Designing a minibinder for the archaeal nascent polypeptide-associated complex protein

The site on this archaeal nascent polypeptide-associated complex protein poses a mixed chemical problem. It offers strand backbone that needs hydrogen-bond partners, hydrophobic side chains that favor shelter from water, and charged groups that are costly to bury unpaired. A 77-residue binder has to accommodate all three. Every structure and binding outcome here is computed by a prediction model, not measured.

Target sequence: MILMIPGRINPRQLRNLMKQFGIQIEELKNVKEVTITFESGEKIHFTRPSVTIIKSQEGEMFQIIGKYELVRESPSEAFTEEDIRIVMEKANVDRNQAIKALKKANGNPAEAIMLILSGEI

Starting binder: SQRRIIGDHDIVMTRRKLSNGYSYAKRANFRKRNGEIRPLPPVAILAPRKLSQKMVDILFLIVADSLQPYADRIERQ

Predicted structure:
């Protein structure tokens, strides 16, 4: 049962609660970066975050605090002049729009064409 | 997603599927004494896909406690 706690969190009460439920916290010192990479190729990158490991009977968890950047890194983000030409022709757009769509589609011409035709760019 | 107000912290945890089933929280806000709402640093939590409600409840408290030093700094601005 969680109670609404006015003002601030009481550190002693929280520590006692964690001890009761077998929860241990370990701070990682001097973390330069953390990167979370999704199967889609999307990444979340933290520079010099605060990182805490939360150990419990239900498993280990990581708490990461800090500003992050959303980065899409794709090995296929490199695309050829032929890819550009295909998108220009199939989606009836100029070179700049084709390149913009290909970047957003991670270098995939079919996906780039779909993005243009759906009006997403 | 779940939202909790813990003292002057307004914490929203949004689940997102990860390759290994982890989830993370997205945002928190802090209400200053003058009523102004300020964003706190983003928090991500990598956790097992299935957590008991008790563990989730405790995580909200841990997040709020971890964010308190940032809230204290914001209050002085």
């Amino acid at each position: 049962m969680i109670l609404m706690i006015p003002g601030r969190i009481n550190p002693r009460q929280l520590r006692n609660l964690m001890k009761q439920f077998g929860i241990q916290i370990e701070e990682l010192k001097n973390v330069k970066e953390v990167t979370i990479t999704f199967e889609s190729g999307e990444k979340i990158h933290f520079t010099r975050p605060s990182v805490t490991i939360i150990k419990s009977q239900e498993g280990e968890m990581f708490q990461i605090i800090g500003k992050y950047e959303l980065v899409r890194e794709s090995p296929s983000e490199a695309f050829t002049e032929e890819d550009i030409r295909i998108v220009m022709e199939k989606a009836n757009v100029d070179r700049n729009q084709a390149i913009k769509a290909l970047k957003k589609a991670n270098g995939n011409p079919a996906e780039a064409i779909m993005l243009i035709l759906s009006g997403e760019i | 997603s779940q939202r909790r107000i813990i003292g002057d912290h307004d914490i929203v945890m949004t689940r997102r599927k990860l390759s290994n089933g982890y989830s993370y929280a997205k945002r928190a806000n802090f209400r200053k004494r003058n009523g102004e709402i300020r964003p706190l640093p983003p928090v991500a939590i990598l956790a097992p896909r299935k957590l008991s409600q008790k563990m989730v409840d405790i995580l909200f408290l841990i997040v709020a406690d971890s964010l308190q030093p940032y809230a204290d700094r914001i209050e002085r601005q």

In the starting design, the binder's fifth strand pairs with a target strand, its helix lies against a largely hydrophobic surface, and its second strand reaches target F38. All edits are to the binder, and each variant is built on the running best and compared with it.

1. Would swapping the starting design for the K54Q variant improve predicted binding? No, it is a lateral change. Lysine and glutamine at this helix position both rest against target F21, which suggests that the contact needs no positive charge. The starting design stays.

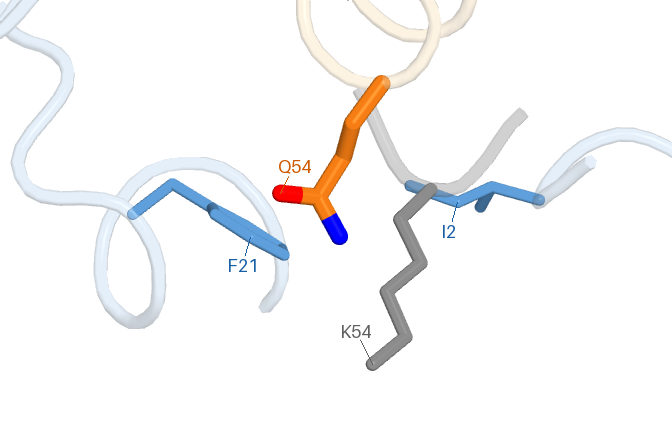
K54Q beside target I2 and F21, with the old side chain in gray, the new one in orange and target residues in blue. The close-ups each come from a single predicted structure, whose polar contacts are dashed; the text counts only contacts that most of the models share.

2. What would you expect I5V to do to the strength of binding? Probably nothing, by the prediction. I5, in the first strand, only grazes target M4, and the shorter valine has no lasting contact, so there seems little to lose. The edit is set aside.

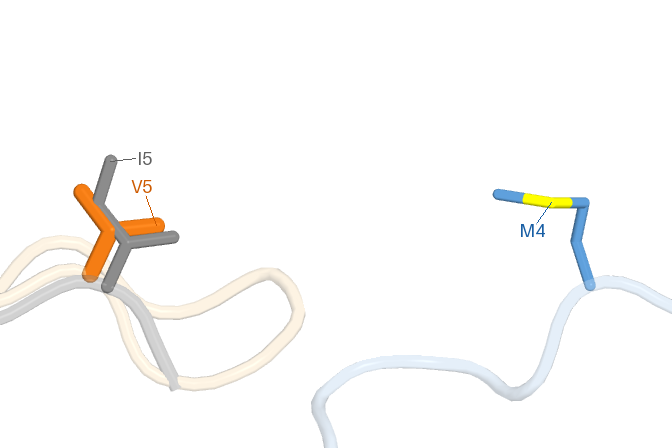
I5V shown with target M4.

3. Relative to the running best, would K54Q/I74V be expected to raise or lower binding? Neither, most likely. Q54 again lies against target F21, while helix position 74 makes no consistent target contact with either side chain. Neither edit is kept.

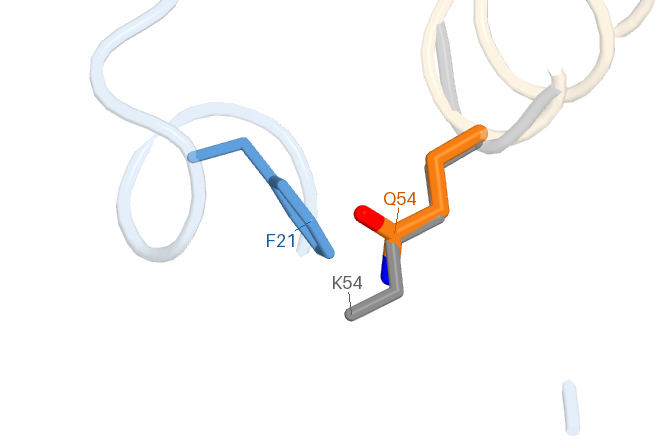
K54Q shown with target F21.

4. Is S19K predicted to be tolerated without loss of affinity? Yes, and modelled affinity even improves. Serine in this loop already touches target E39; lysine keeps that contact and adds a salt bridge, a plausible source of the gain. Packing shifts elsewhere too, with binder I45 meeting target M61 and binder P41 meeting target I65. This variant becomes the running best.

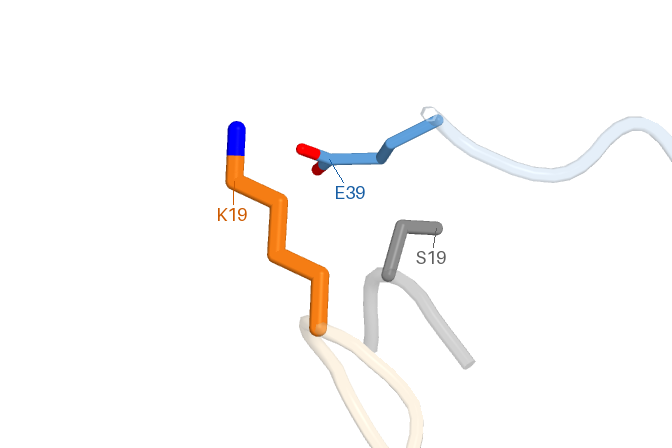
S19K shown with target E39.

5. Should we expect R49Q/D65Y to boost binding? No, a decline is predicted. In the loop, Q49 loses the hydrogen bond that arginine makes to the backbone of target E58. In the helix, Y65 extends aspartate's contact with target L14 to I9 and P11 as well. The lost bond or the bulky ring could be responsible, and both edits are dropped.

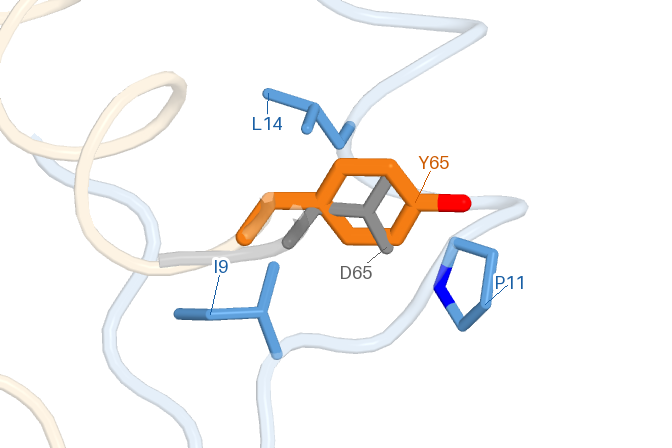
D65Y shown with target I9, P11 and L14.

6. Would trading the running best for I45F/L46E improve modelled binding? No, it is a large setback. Both positions lie in the pairing strand. E46 keeps the backbone hydrogen bond to target F62 but loses leucine's packing against target I36 and I64. F45 still touches target Q63 and exchanges M61 for I54. Placing a carboxylate among hydrophobic residues is a likely cost, though the phenylalanine may contribute. The pair is discarded.

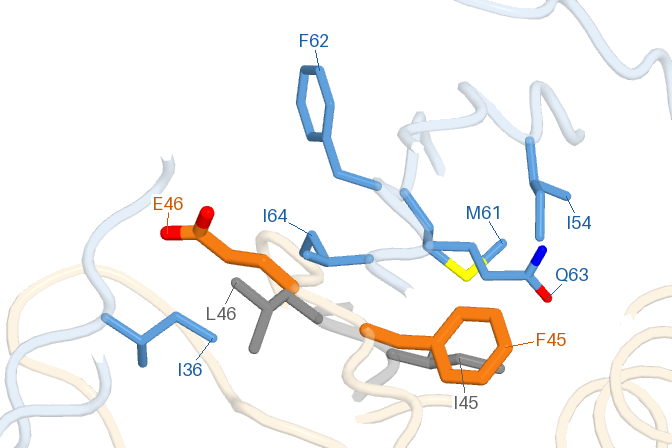
L46E and I45F shown with target I36, I54, M61, F62, Q63 and I64.

7. What, if anything, would you expect I62L/Y70D to do to binding? The prediction is that it weakens greatly. In the helix, I62 fits against target M18, I25 and I54, whereas leucine keeps only I54 and picks up L14. D70 gives up tyrosine's contact with target I65, which binder L67 also leaves. Disrupted hydrophobic packing probably explains the fall, but the two edits cannot be separated. Neither is carried forward.

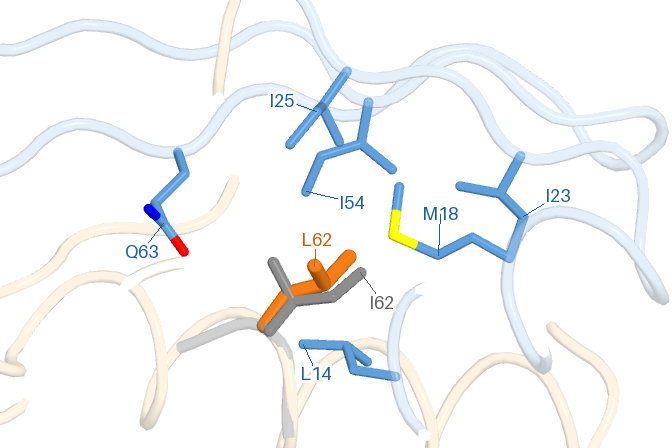
I62L shown with target L14, M18, I23, I25, I54 and Q63.

8. Is A25L/K26F likely to raise or lower predicted binding? Raise it, most likely. Neither original residue, both in the third strand, holds a contact with the target. L25 now reaches target Y68, while F26 remains out of contact. The new hydrophobic contact may help, but so might an effect of F26 on the binder's own fold. Both edits join S19K in the running best.

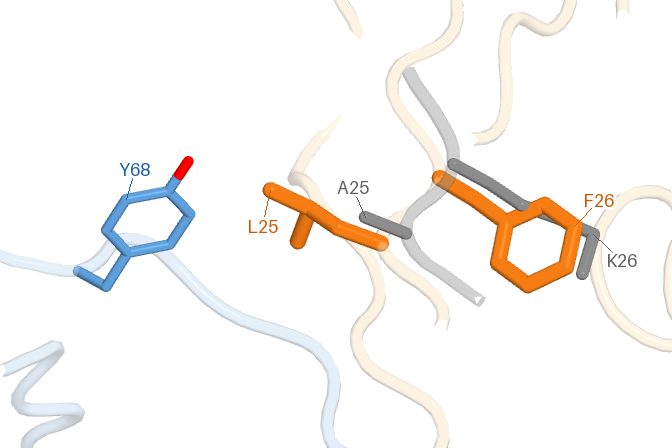
A25L and K26F shown with target Y68.

9. Is L51P tolerated without loss of computed affinity? Yes, it is about unchanged. Leucine in this loop leans on target M61, while proline only brushes target E58. Other binder residues also cover M61, which may make this contact dispensable. The running best keeps L51.

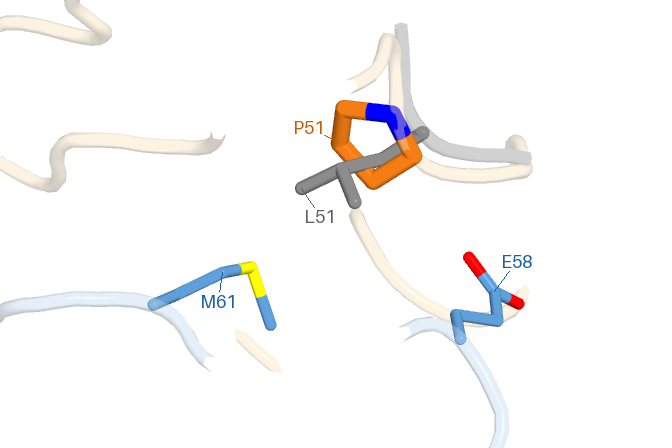
L51P shown with target E58 and M61.

10. Should we expect a boost from I58V? No, the model shows no real change. Isoleucine in the helix contacts target F21 and I23; valine contacts target L17 and F21, and binder I62 takes up target I23. The patch seems able to repack around a smaller hydrophobic residue. The edit is not kept.

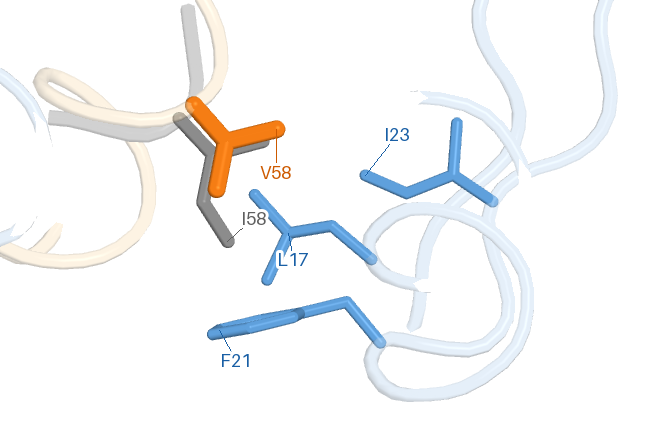
I58V shown with target L17, F21 and I23.

11. Would moving to A47F/D65E improve predicted binding? No, it is a setback. Alanine in the pairing strand touches only target M61, while phenylalanine spreads across target E58 through M61. E65 keeps aspartate's contact with target L14, and binder I62 loses target M18. The ring may crowd the target, or position 65 may disfavor a longer side chain; the contacts do not settle it. Both edits are dropped.

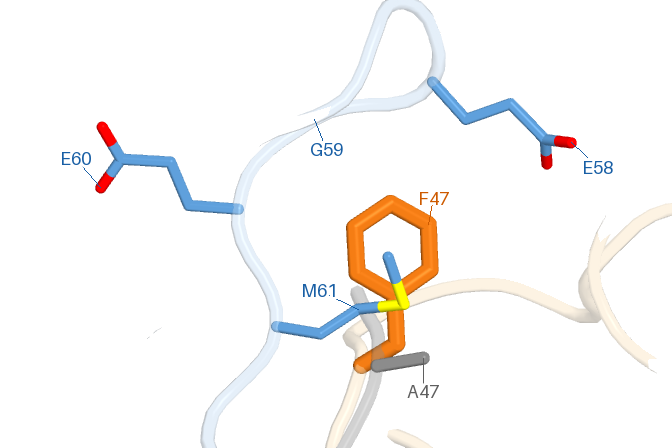
A47F shown with target E58, G59, E60 and M61.

12. What would you expect F30H/V43R to do to binding strength? Probably nothing, according to the model. Position 30, in the third strand, stays clear of the target. In the pairing strand, R43 preserves valine's contacts with target Q63 and I65 and adds a hydrogen bond to Q63. However, binder S66 loses its own bond to that glutamine and binder Y70 leaves target I65, so the changes may cancel. The running best stands.

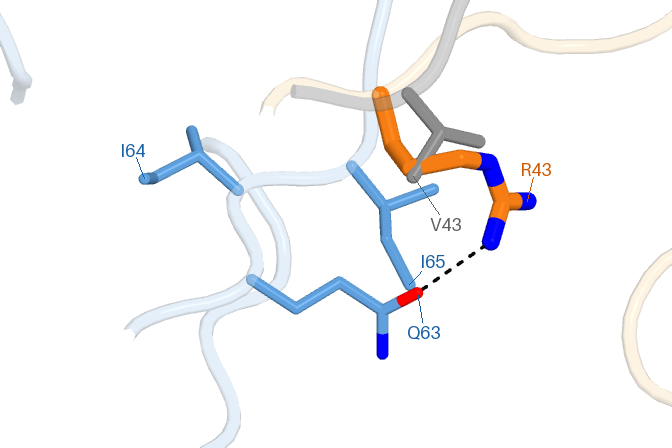
V43R shown with target Q63, I64 and I65.

13. Would P42A/I45V be expected to raise or lower binding? Neither; it likely stays level. In the loop before the pairing strand, A42 keeps the backbone hydrogen bond to target G66 and the contact with target Y68, but loses proline's packing on G66 and K67. V45 touches target M61 and Q63 just as isoleucine does. Smaller side chains seem sufficient, but neither is adopted.

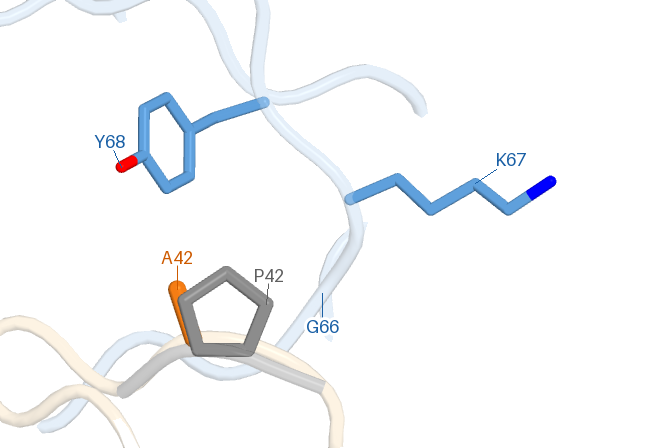
P42A shown with target G66, K67 and Y68.

14. Is I6L/L51Q tolerated without loss of predicted affinity? Yes, with little difference. Leucine in the first strand meets target I9 as isoleucine does, and Q51 preserves the contact with target M61, although binder S52 loses a backbone hydrogen bond with target E58. Position 51 again looks permissive. The running best is unchanged.

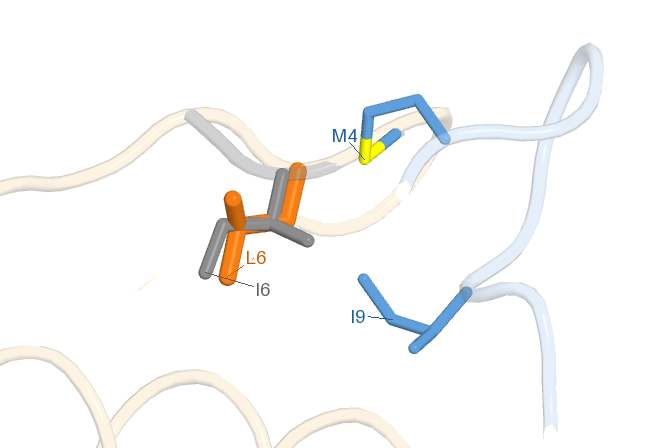
I6L shown with target M4 and I9.

15. Should we expect R49K/L51P to boost binding? No, predicted binding stays about the same. In the running best, R49 now only skims target E58, and lysine makes no lasting contact. P51 again leaves target M61 and just grazes target E58. These loop side chains appear to contribute little here, and neither edit is kept.

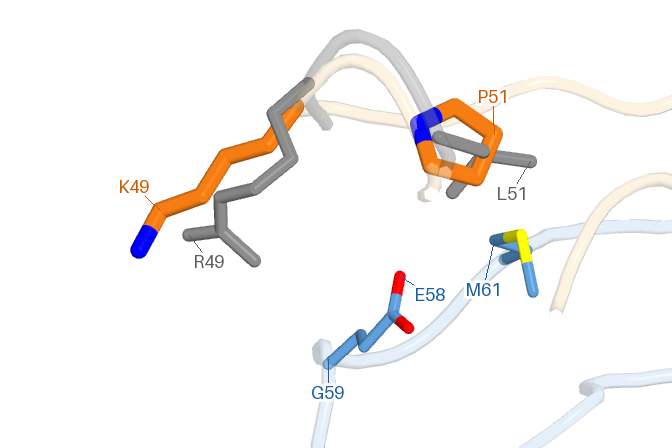
L51P and R49K shown with target E58, G59 and M61.

16. Would swapping the running best for T14V/S23A improve predicted binding? Yes, it is an improvement. In the second strand, threonine has no stable target contact, but V14 rests against target M114. In the third strand, A23 keeps serine's contact with target F38. Binder V12 also gains target L117, binder R27 forms a salt bridge with target E120, and binder D8 replaces D72 as the partner of target R8. Removing two hydroxyls may let the sheet settle against hydrophobic surface, though neither edit is tested alone. Both are carried forward.

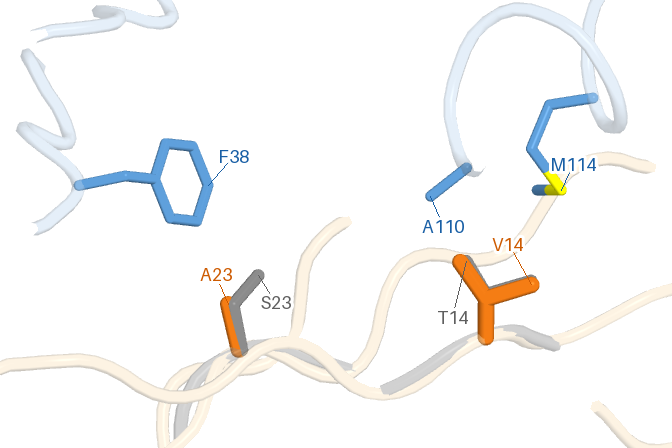
S23A and T14V shown with target F38, A110 and M114, with the old binder laid onto the new pose.

The best design overall carries T14V/S19K/S23A/A25L/K26F. It is predicted to bind far better than the starting design, and its interface is modelled with confidence.

Final binder: SQRRIIGDHDIVMVRRKLKNGYAYLFRANFRKRNGEIRPLPPVAILAPRKLSQKMVDILFLIVADSLQPYADRIERQ

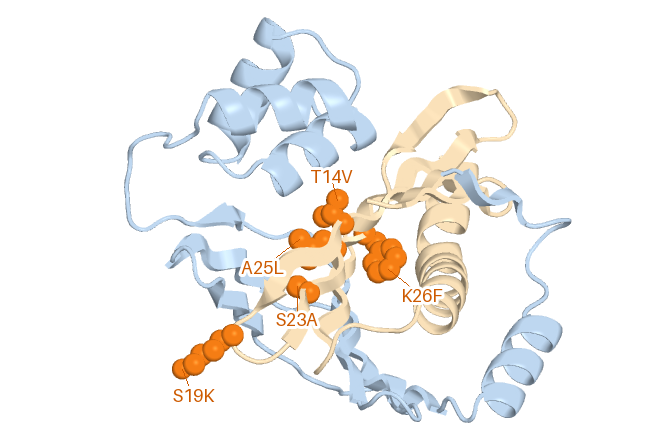
The whole final complex, with the target in pale blue, the binder in pale orange and side chains that differ from the start as orange spheres.

The predictions favor a binder that pairs backbone with backbone, through positions 42, 44 and 46 against target G66, I64 and F62. They favor hydrophobic packing around that pairing: binder L46 against target I36 and I64, binder I62 against target M18, I25 and I54, and binder Y70 against target I65. Either isoleucine or valine serves at binder positions 45 and 58, while 51 and 54 accept some changes of chemistry.

On the binder's sheet, the predictions favor small nonpolar residues, V14 at target M114 and A23 at target F38, with salt bridges from binder R16 to target E42 and from binder R27 to target E111 and E120. They also favor binder K19 beside target E39 and the L25/F26 pair, although neither the K19 salt bridge nor the L25 contact persists in the final model.

The changes to avoid all come in pairs, so individual blame is uncertain. The largest predicted losses accompany acidic residues at binder 46 or 70, combined respectively with phenylalanine at 45 or leucine at 62. Smaller ones accompany a larger residue at binder 65, combined with glutamine at 49 or phenylalanine at 47.